The target is a chemoreceptor zinc-binding domain from unclassified Paracoccaceae.

Target sequence: MVDVVAAKQEITDAIGAHGTWKMRLQTAAQTGRLQGRAVDLARDDLCRFGQWLGGLPPEMAGTDTAREVKRLHREFHNLAGGVARQVEAGDTAGARATLETGQLGECSTQLARALTSWKMALR

Starting nanobody (VHH), numbered sequentially along the chain: QVKLEESGGGLVQAGGSLRLSCAASERTFSKLAAAWFRQAPGAEREFVAVITWDGRSAYYADSVKGRFTISRDNAKVTVYLQMNNLKREDTAVYFCAVSKDFDMIAVKGFYDYWGQGTQVTVSS

Predicted starting complex, target first:
């Protein structure tokens, strides 16, 4: 049994959290200071939303919507990890250039759209 | 500065129970997520459980789900870890930690303040 109210709250908080990460990475690329390690930021299973996704019941986890969200979430962490690795290596100019490609921002927008659709589909 | 002090550790037989406590020095504790981490000999410190500042939501490492329960009492400025059906692999130093950031919950680098740890030893 999925608690729909709780699921909607997790999805809502995930939209905010992943949007915040874009700004955090922009700041890190400017300052050269990264909170955490890039190897951890690249993992999609250490954040709150990743933990929630990993615990979904099979009937929810197997839906097209959940699979799409999982793919976008993993891609977001891969891209975020790439920027974080550049910052850790002292390559702030490279990190800024990578952010300027817009790939992370596009992924973030796609993830937010998928999450919003999922939230609306939950009755 | 939030100071954290763990207690309740000790020696327990496998299958037994322990309850850990972590007392905080500041009432600002009630605005922070509180977590337990553990470190076995030769291993990196690993996430065990976290609870939201208001106590309404908790998340657990897979290895402890169904056996451990995190709770908090903000009036007593304390977080607890009830550990049931203990196993030898639960042997570790257990650390209390707090964070304003409730996103990267399983990453030790996102916790701002840490206790000194309390030893839990599970014998066969």

Every structure and every effect on binding described here comes from computation, not from experiment.

## Mutant 1: G109D

G109, in the nanobody's CDR3, only grazes the target's Q35. Swapping it for aspartate helps predicted binding, and the mutant becomes the baseline.

D109 makes a backbone hydrogen bond to Q35 and rests against the target's G36. The gain probably comes from closer contact with this loop, which seems to outweigh placing a negative charge near the target's D40.

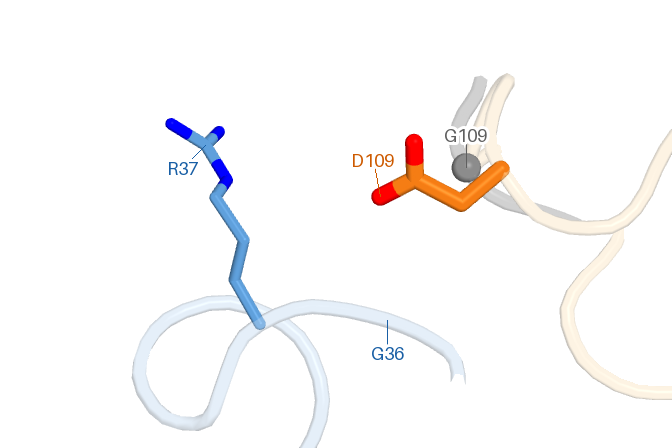
G109D beside the target's G36 and R37, with the old side chain in gray, the new one in orange and target residues in blue. The close-ups each come from a single predicted structure, whose polar contacts are dashed; the text follows the consensus of the predictions, so the two can differ.

## Mutant 2: M104L

M104, also in CDR3, nestles among the target's W21, L41, L46 and C47. Predicted binding after M104L is much weaker, so methionine stays.

Leucine keeps W21 and C47 but loses L41 and L46. Both side chains are hydrophobic, so shape is the likely issue: a long, flexible methionine can reach places that a shorter, branched leucine cannot.

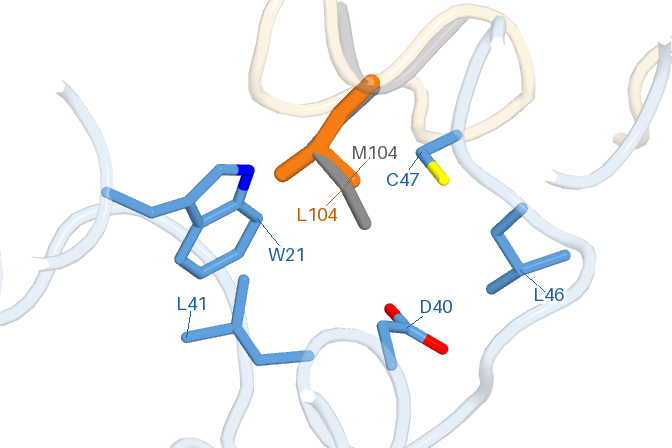
M104L with the target's W21, D40, L41, L46 and C47.

## Mutant 3: Y59W

In CDR2, Y59 hydrogen-bonds to the target's E10 and lies against Q51 and W52. With Y59W, computed affinity is similar to the baseline's, and the swap is not kept.

Tryptophan gives up the hydrogen bond and the W52 contact, and instead leans on E10, R48 and Q51. Its broader ring may make up for what is lost.

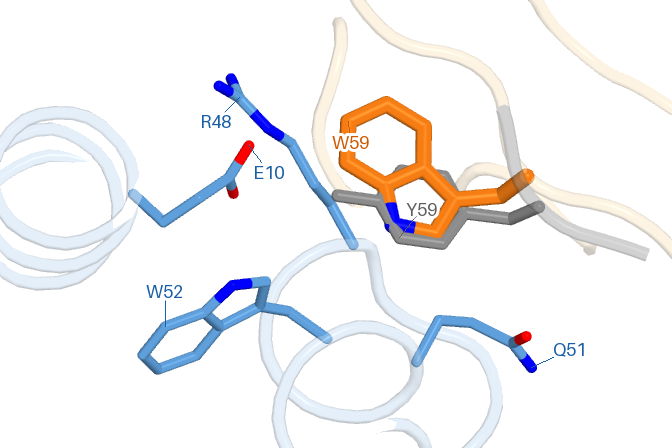
Y59W with the target's E10, R48, Q51 and W52.

## Mutant 4: F102E

The CDR3 residue F102 rests against the target's R48. F102E strengthens predicted binding and joins G109D in the baseline.

Glutamate forms a salt bridge with R48, while the nanobody's F110 slips away from the target's L41. An aromatic ring is a reasonable neighbor for arginine, but this arginine appears to prefer an opposite charge.

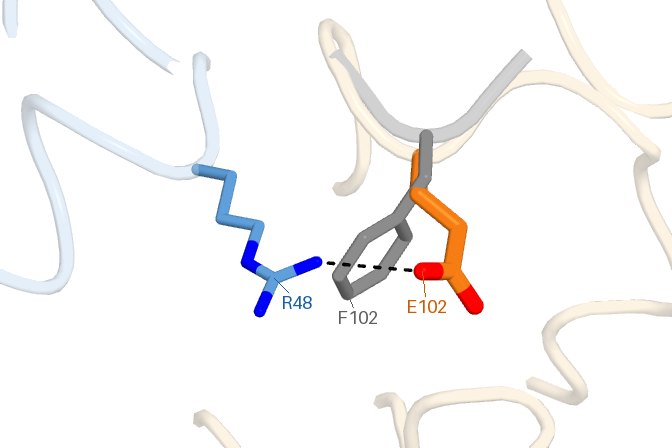
F102E with the target's R48.

## Mutant 5: A106M

A106, in CDR3, touches the target's L46 and shares a backbone-to-backbone hydrogen bond with it. As a result of A106M, modelled affinity increases, and this swap is carried forward too.

Methionine keeps both interactions and extends to the target's Q51, probably covering surface that alanine leaves open. Other nanobody residues adjust: F110 regains L41, while Y59 loses W52 and I105 loses Q51.

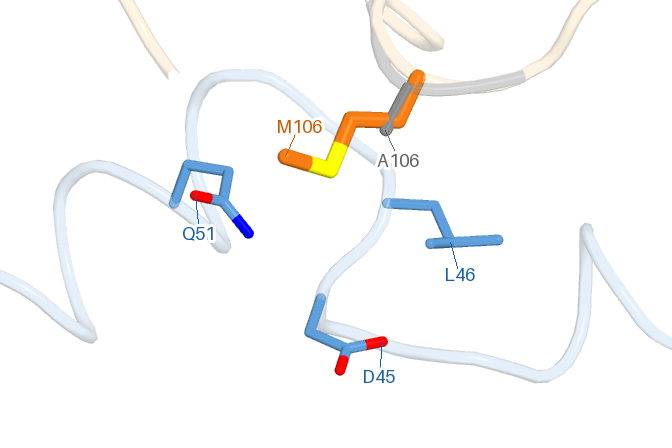
A106M with the target's D45, L46 and Q51.

## Mutant 6: M106L

The new M106 spans the target's L46 and Q51, with its backbone bonded to L46. Leucine in its place neither helps nor hurts predicted binding, so the baseline keeps methionine.

L106 makes the same contacts, though the neighboring I105 loses the target's C47. The swap that was so costly at position 104 is tolerated here, suggesting that either medium-sized hydrophobic side chain can do this job.

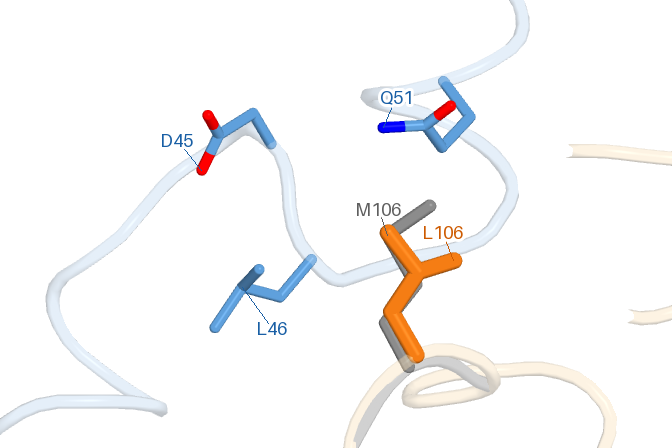
M106L with the target's D45, L46 and Q51.

## Mutant 7: D103S

D103, in CDR3, touches the target's A17, hydrogen-bonds to W21 and pairs its backbone with that of R48. Binding after D103S is predicted to be weaker, and aspartate stays.

Serine preserves both hydrogen bonds but no longer reaches A17, and the nanobody's I105 loses the target's C47. Hydrogen bonding alone is apparently not enough, and aspartate's extra size or its charge may also matter.

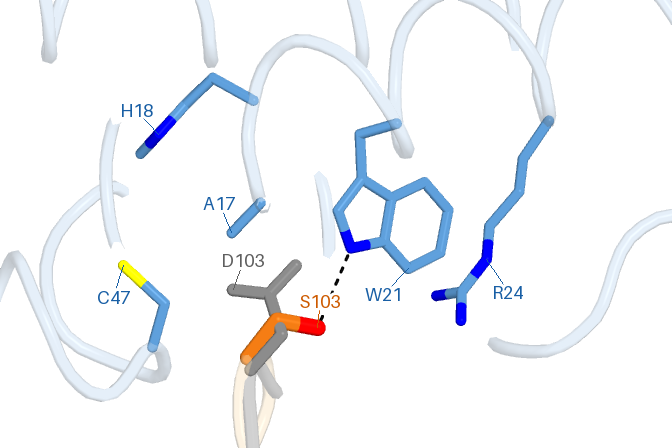
D103S with the target's A17, H18, W21, R24 and C47.

## Mutant 8: M106Y

This swap puts an aromatic ring where M106 meets the target's L46 and Q51. Computed affinity for M106Y is far lower than the baseline's, and the mutant is dropped.

Locally, little looks amiss: tyrosine keeps methionine's contacts and adds a hydrogen bond to Q51, and the nanobody's S57 gains one to the target's E10. Elsewhere, though, the framework residue E44 loses its salt bridge to the target's R37, I105 loses C47, and D109 loses its backbone bond to Q35. The rigid ring may fit only by nudging the whole nanobody out of position.

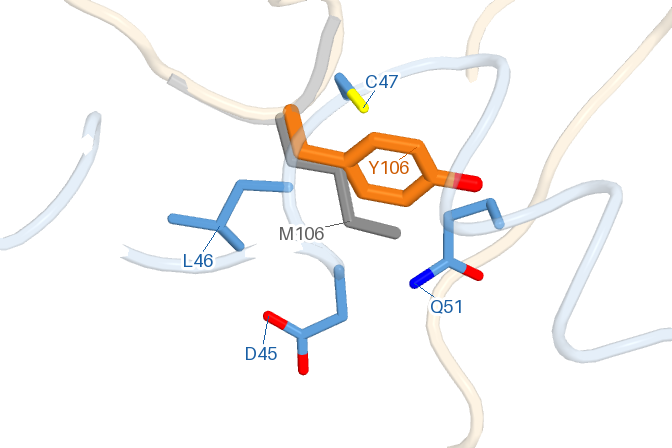
M106Y with the target's D45, L46, C47 and Q51.

## Mutant 9: I105S

I105, in CDR3, sits against the target's C47 and R48. I105S greatly weakens predicted binding, so isoleucine remains.

The mutant yields no reliable model of the complex, leaving no new contacts to inspect. A small, polar serine plausibly cannot replace the hydrophobic bulk that isoleucine lays against this part of the target.

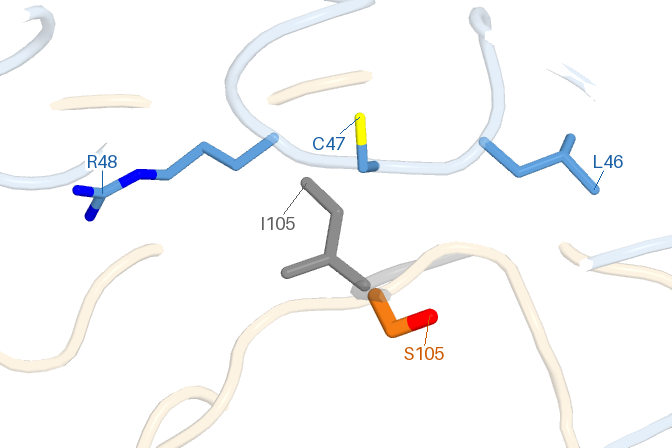
I105S laid onto the baseline's pose, with the target's L46, C47 and R48.

## Mutant 10: M106F

Here M106, with its contacts to the target's L46 and Q51, gives way to phenylalanine. Modelled affinity decreases sharply as a result, and the baseline stands.

F106 touches L46, C47 and Q51, and the nanobody's M104 picks up L46, but the backbone hydrogen bond at position 106 is gone. So are the contacts from E44 to the target's R37 and from I105 to C47. Tyrosine keeps that backbone bond and also fares very poorly, so the shared problem is more likely the bulky ring.

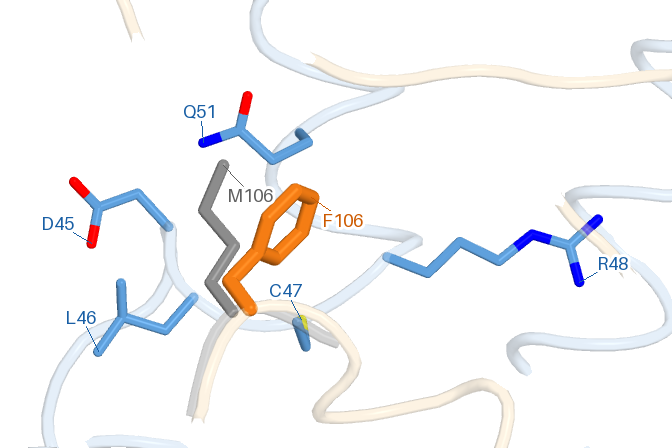
M106F with the target's D45, L46, C47, R48 and Q51.

## Mutant 11: D101T

D101, in CDR3, forms a salt bridge with the target's R24. Replacing it with threonine badly hurts predicted binding, and the swap is discarded.

Where this mutant would sit on the target is too uncertain to read its contacts. Threonine is uncharged and cannot form the salt bridge, which suggests that the pairing with R24 helps anchor the loop.

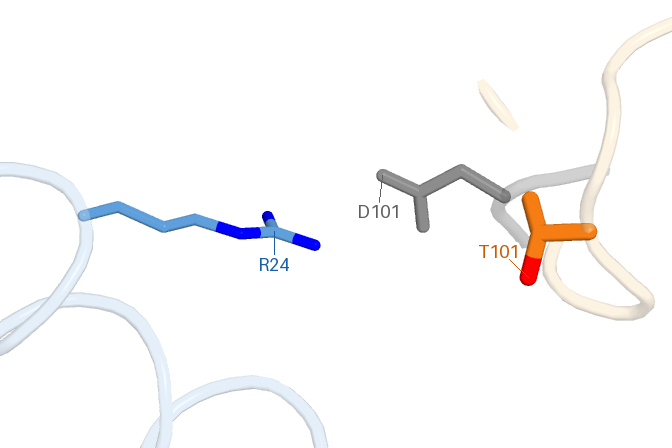
D101T laid onto the baseline's pose, with the target's R24.

## Mutant 12: T52S

The nanobody's T52, in CDR2, only brushes the target's R48. Expected binding after T52S is about the same, and threonine is retained.

Serine makes no consistent contact with the target. Removing a methyl group from such a peripheral residue probably leaves little to gain or lose.

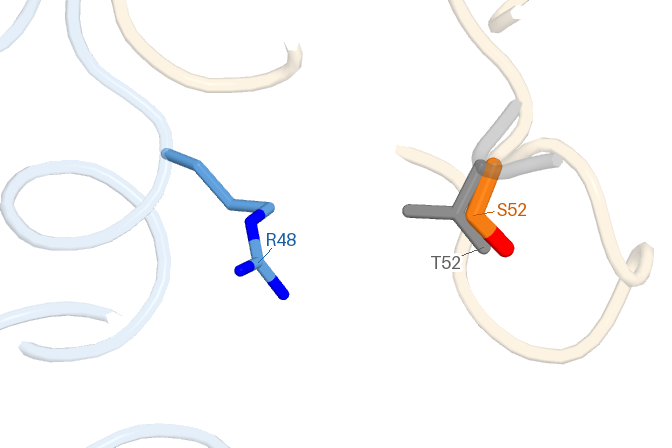
T52S with the target's R48.

## Mutant 13: F110W

F110, in CDR3, lies against the target's W21, Q35, G36 and L41. F110W has a computed affinity similar to the baseline's and is not adopted.

Tryptophan holds on to W21, Q35 and L41 but loses G36, and the nanobody's I105 loses the target's C47. This site seems to have room for a larger ring without rewarding it.

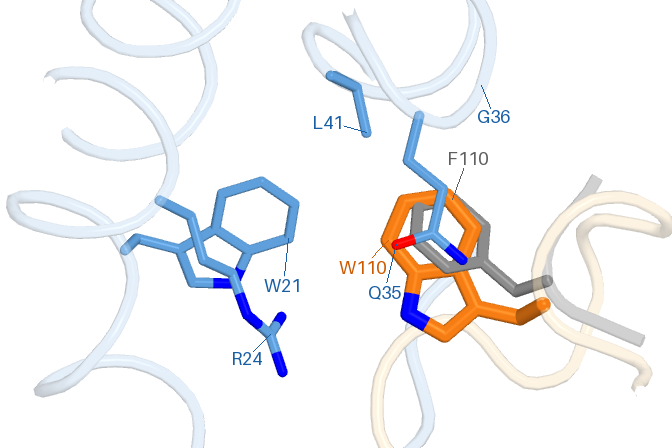
F110W with the target's W21, R24, Q35, G36 and L41.

## Mutant 14: D109Y

D109 makes its backbone hydrogen bond to the target's Q35 and touches G36, with the like-charged D40 close by. D109Y leaves predicted binding essentially unchanged, so aspartate stays.

Tyrosine loses the hydrogen bond, removes the charge near D40, and lies along G36 and R37. Since such different residues perform alike, the earlier gain over glycine may owe more to having a side chain against this loop than to any particular chemistry.

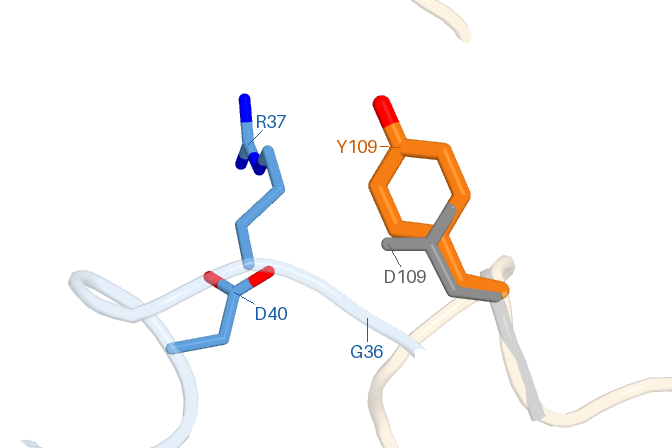
D109Y with the target's G36, R37 and D40.

## Mutant 15: F110Y

This swap adds a hydroxyl to F110, the ring that contacts the target's W21, Q35, G36 and L41. With F110Y, modelled affinity holds roughly steady, and the baseline keeps phenylalanine.

Tyrosine loses L41 but hydrogen-bonds to the backbone of Q35. Elsewhere, the nanobody's S57 gains a hydrogen bond to the target's E10, and E44 loses its salt bridge to R37. These changes may roughly cancel. They also suggest that losing that bridge cannot alone explain the steep drops with aromatics at position 106.

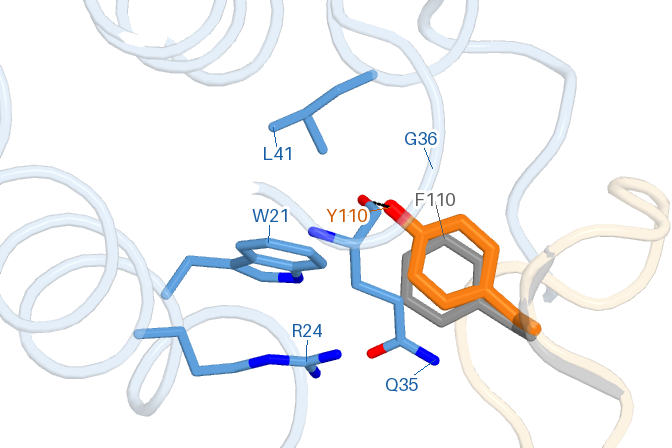
F110Y with the target's W21, R24, Q35, G36 and L41.

## What this target wants

The best design carries F102E, A106M and G109D. It has a confidently modelled interface and is predicted to bind far better than the starting nanobody.

Final sequence: QVKLEESGGGLVQAGGSLRLSCAASERTFSKLAAAWFRQAPGAEREFVAVITWDGRSAYYADSVKGRFTISRDNAKVTVYLQMNNLKREDTAVYFCAVSKDEDMIMVKDFYDYWGQGTQVTVSS

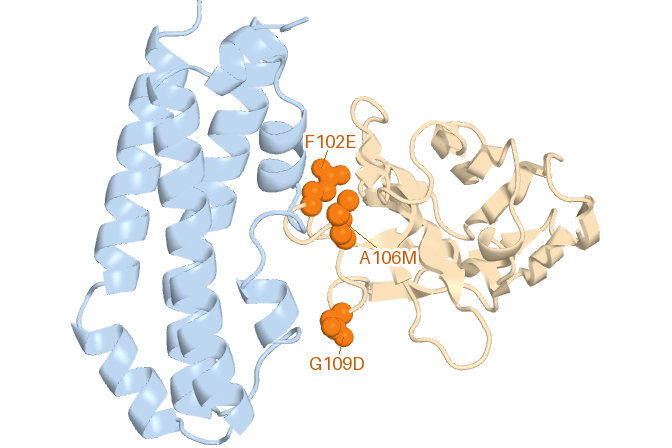
The final complex, with the target in pale blue, the nanobody in pale orange and the side chains that differ from the start as orange spheres.

The predictions favor a CDR3 that combines acidic residues with a well-fitted hydrophobic stretch. D101 and E102 pair with the target's R24 and R48, while D103 meets A17 and W21. Next come methionine at 104, reaching L41 and C47, isoleucine at 105 against C47 and R48, and methionine or leucine at 106 across L46 and Q51. Backbone hydrogen bonds from positions 103 and 106 tie this stretch to the target's R48 and L46.

Other nanobody positions are more forgiving in the models. Phenylalanine, tyrosine and tryptophan all serve at 110, tyrosine or tryptophan at 59, and threonine or serine at 52. At 109, aspartate beats glycine, and tyrosine does about as well as aspartate.

The predictions argue against removing the charge at 101, shrinking 103 or 105 to serine, putting leucine at 104, or placing phenylalanine or tyrosine at 106. An added hydrogen bond does not guarantee better predicted binding, so judge each swap by how the whole interface fits.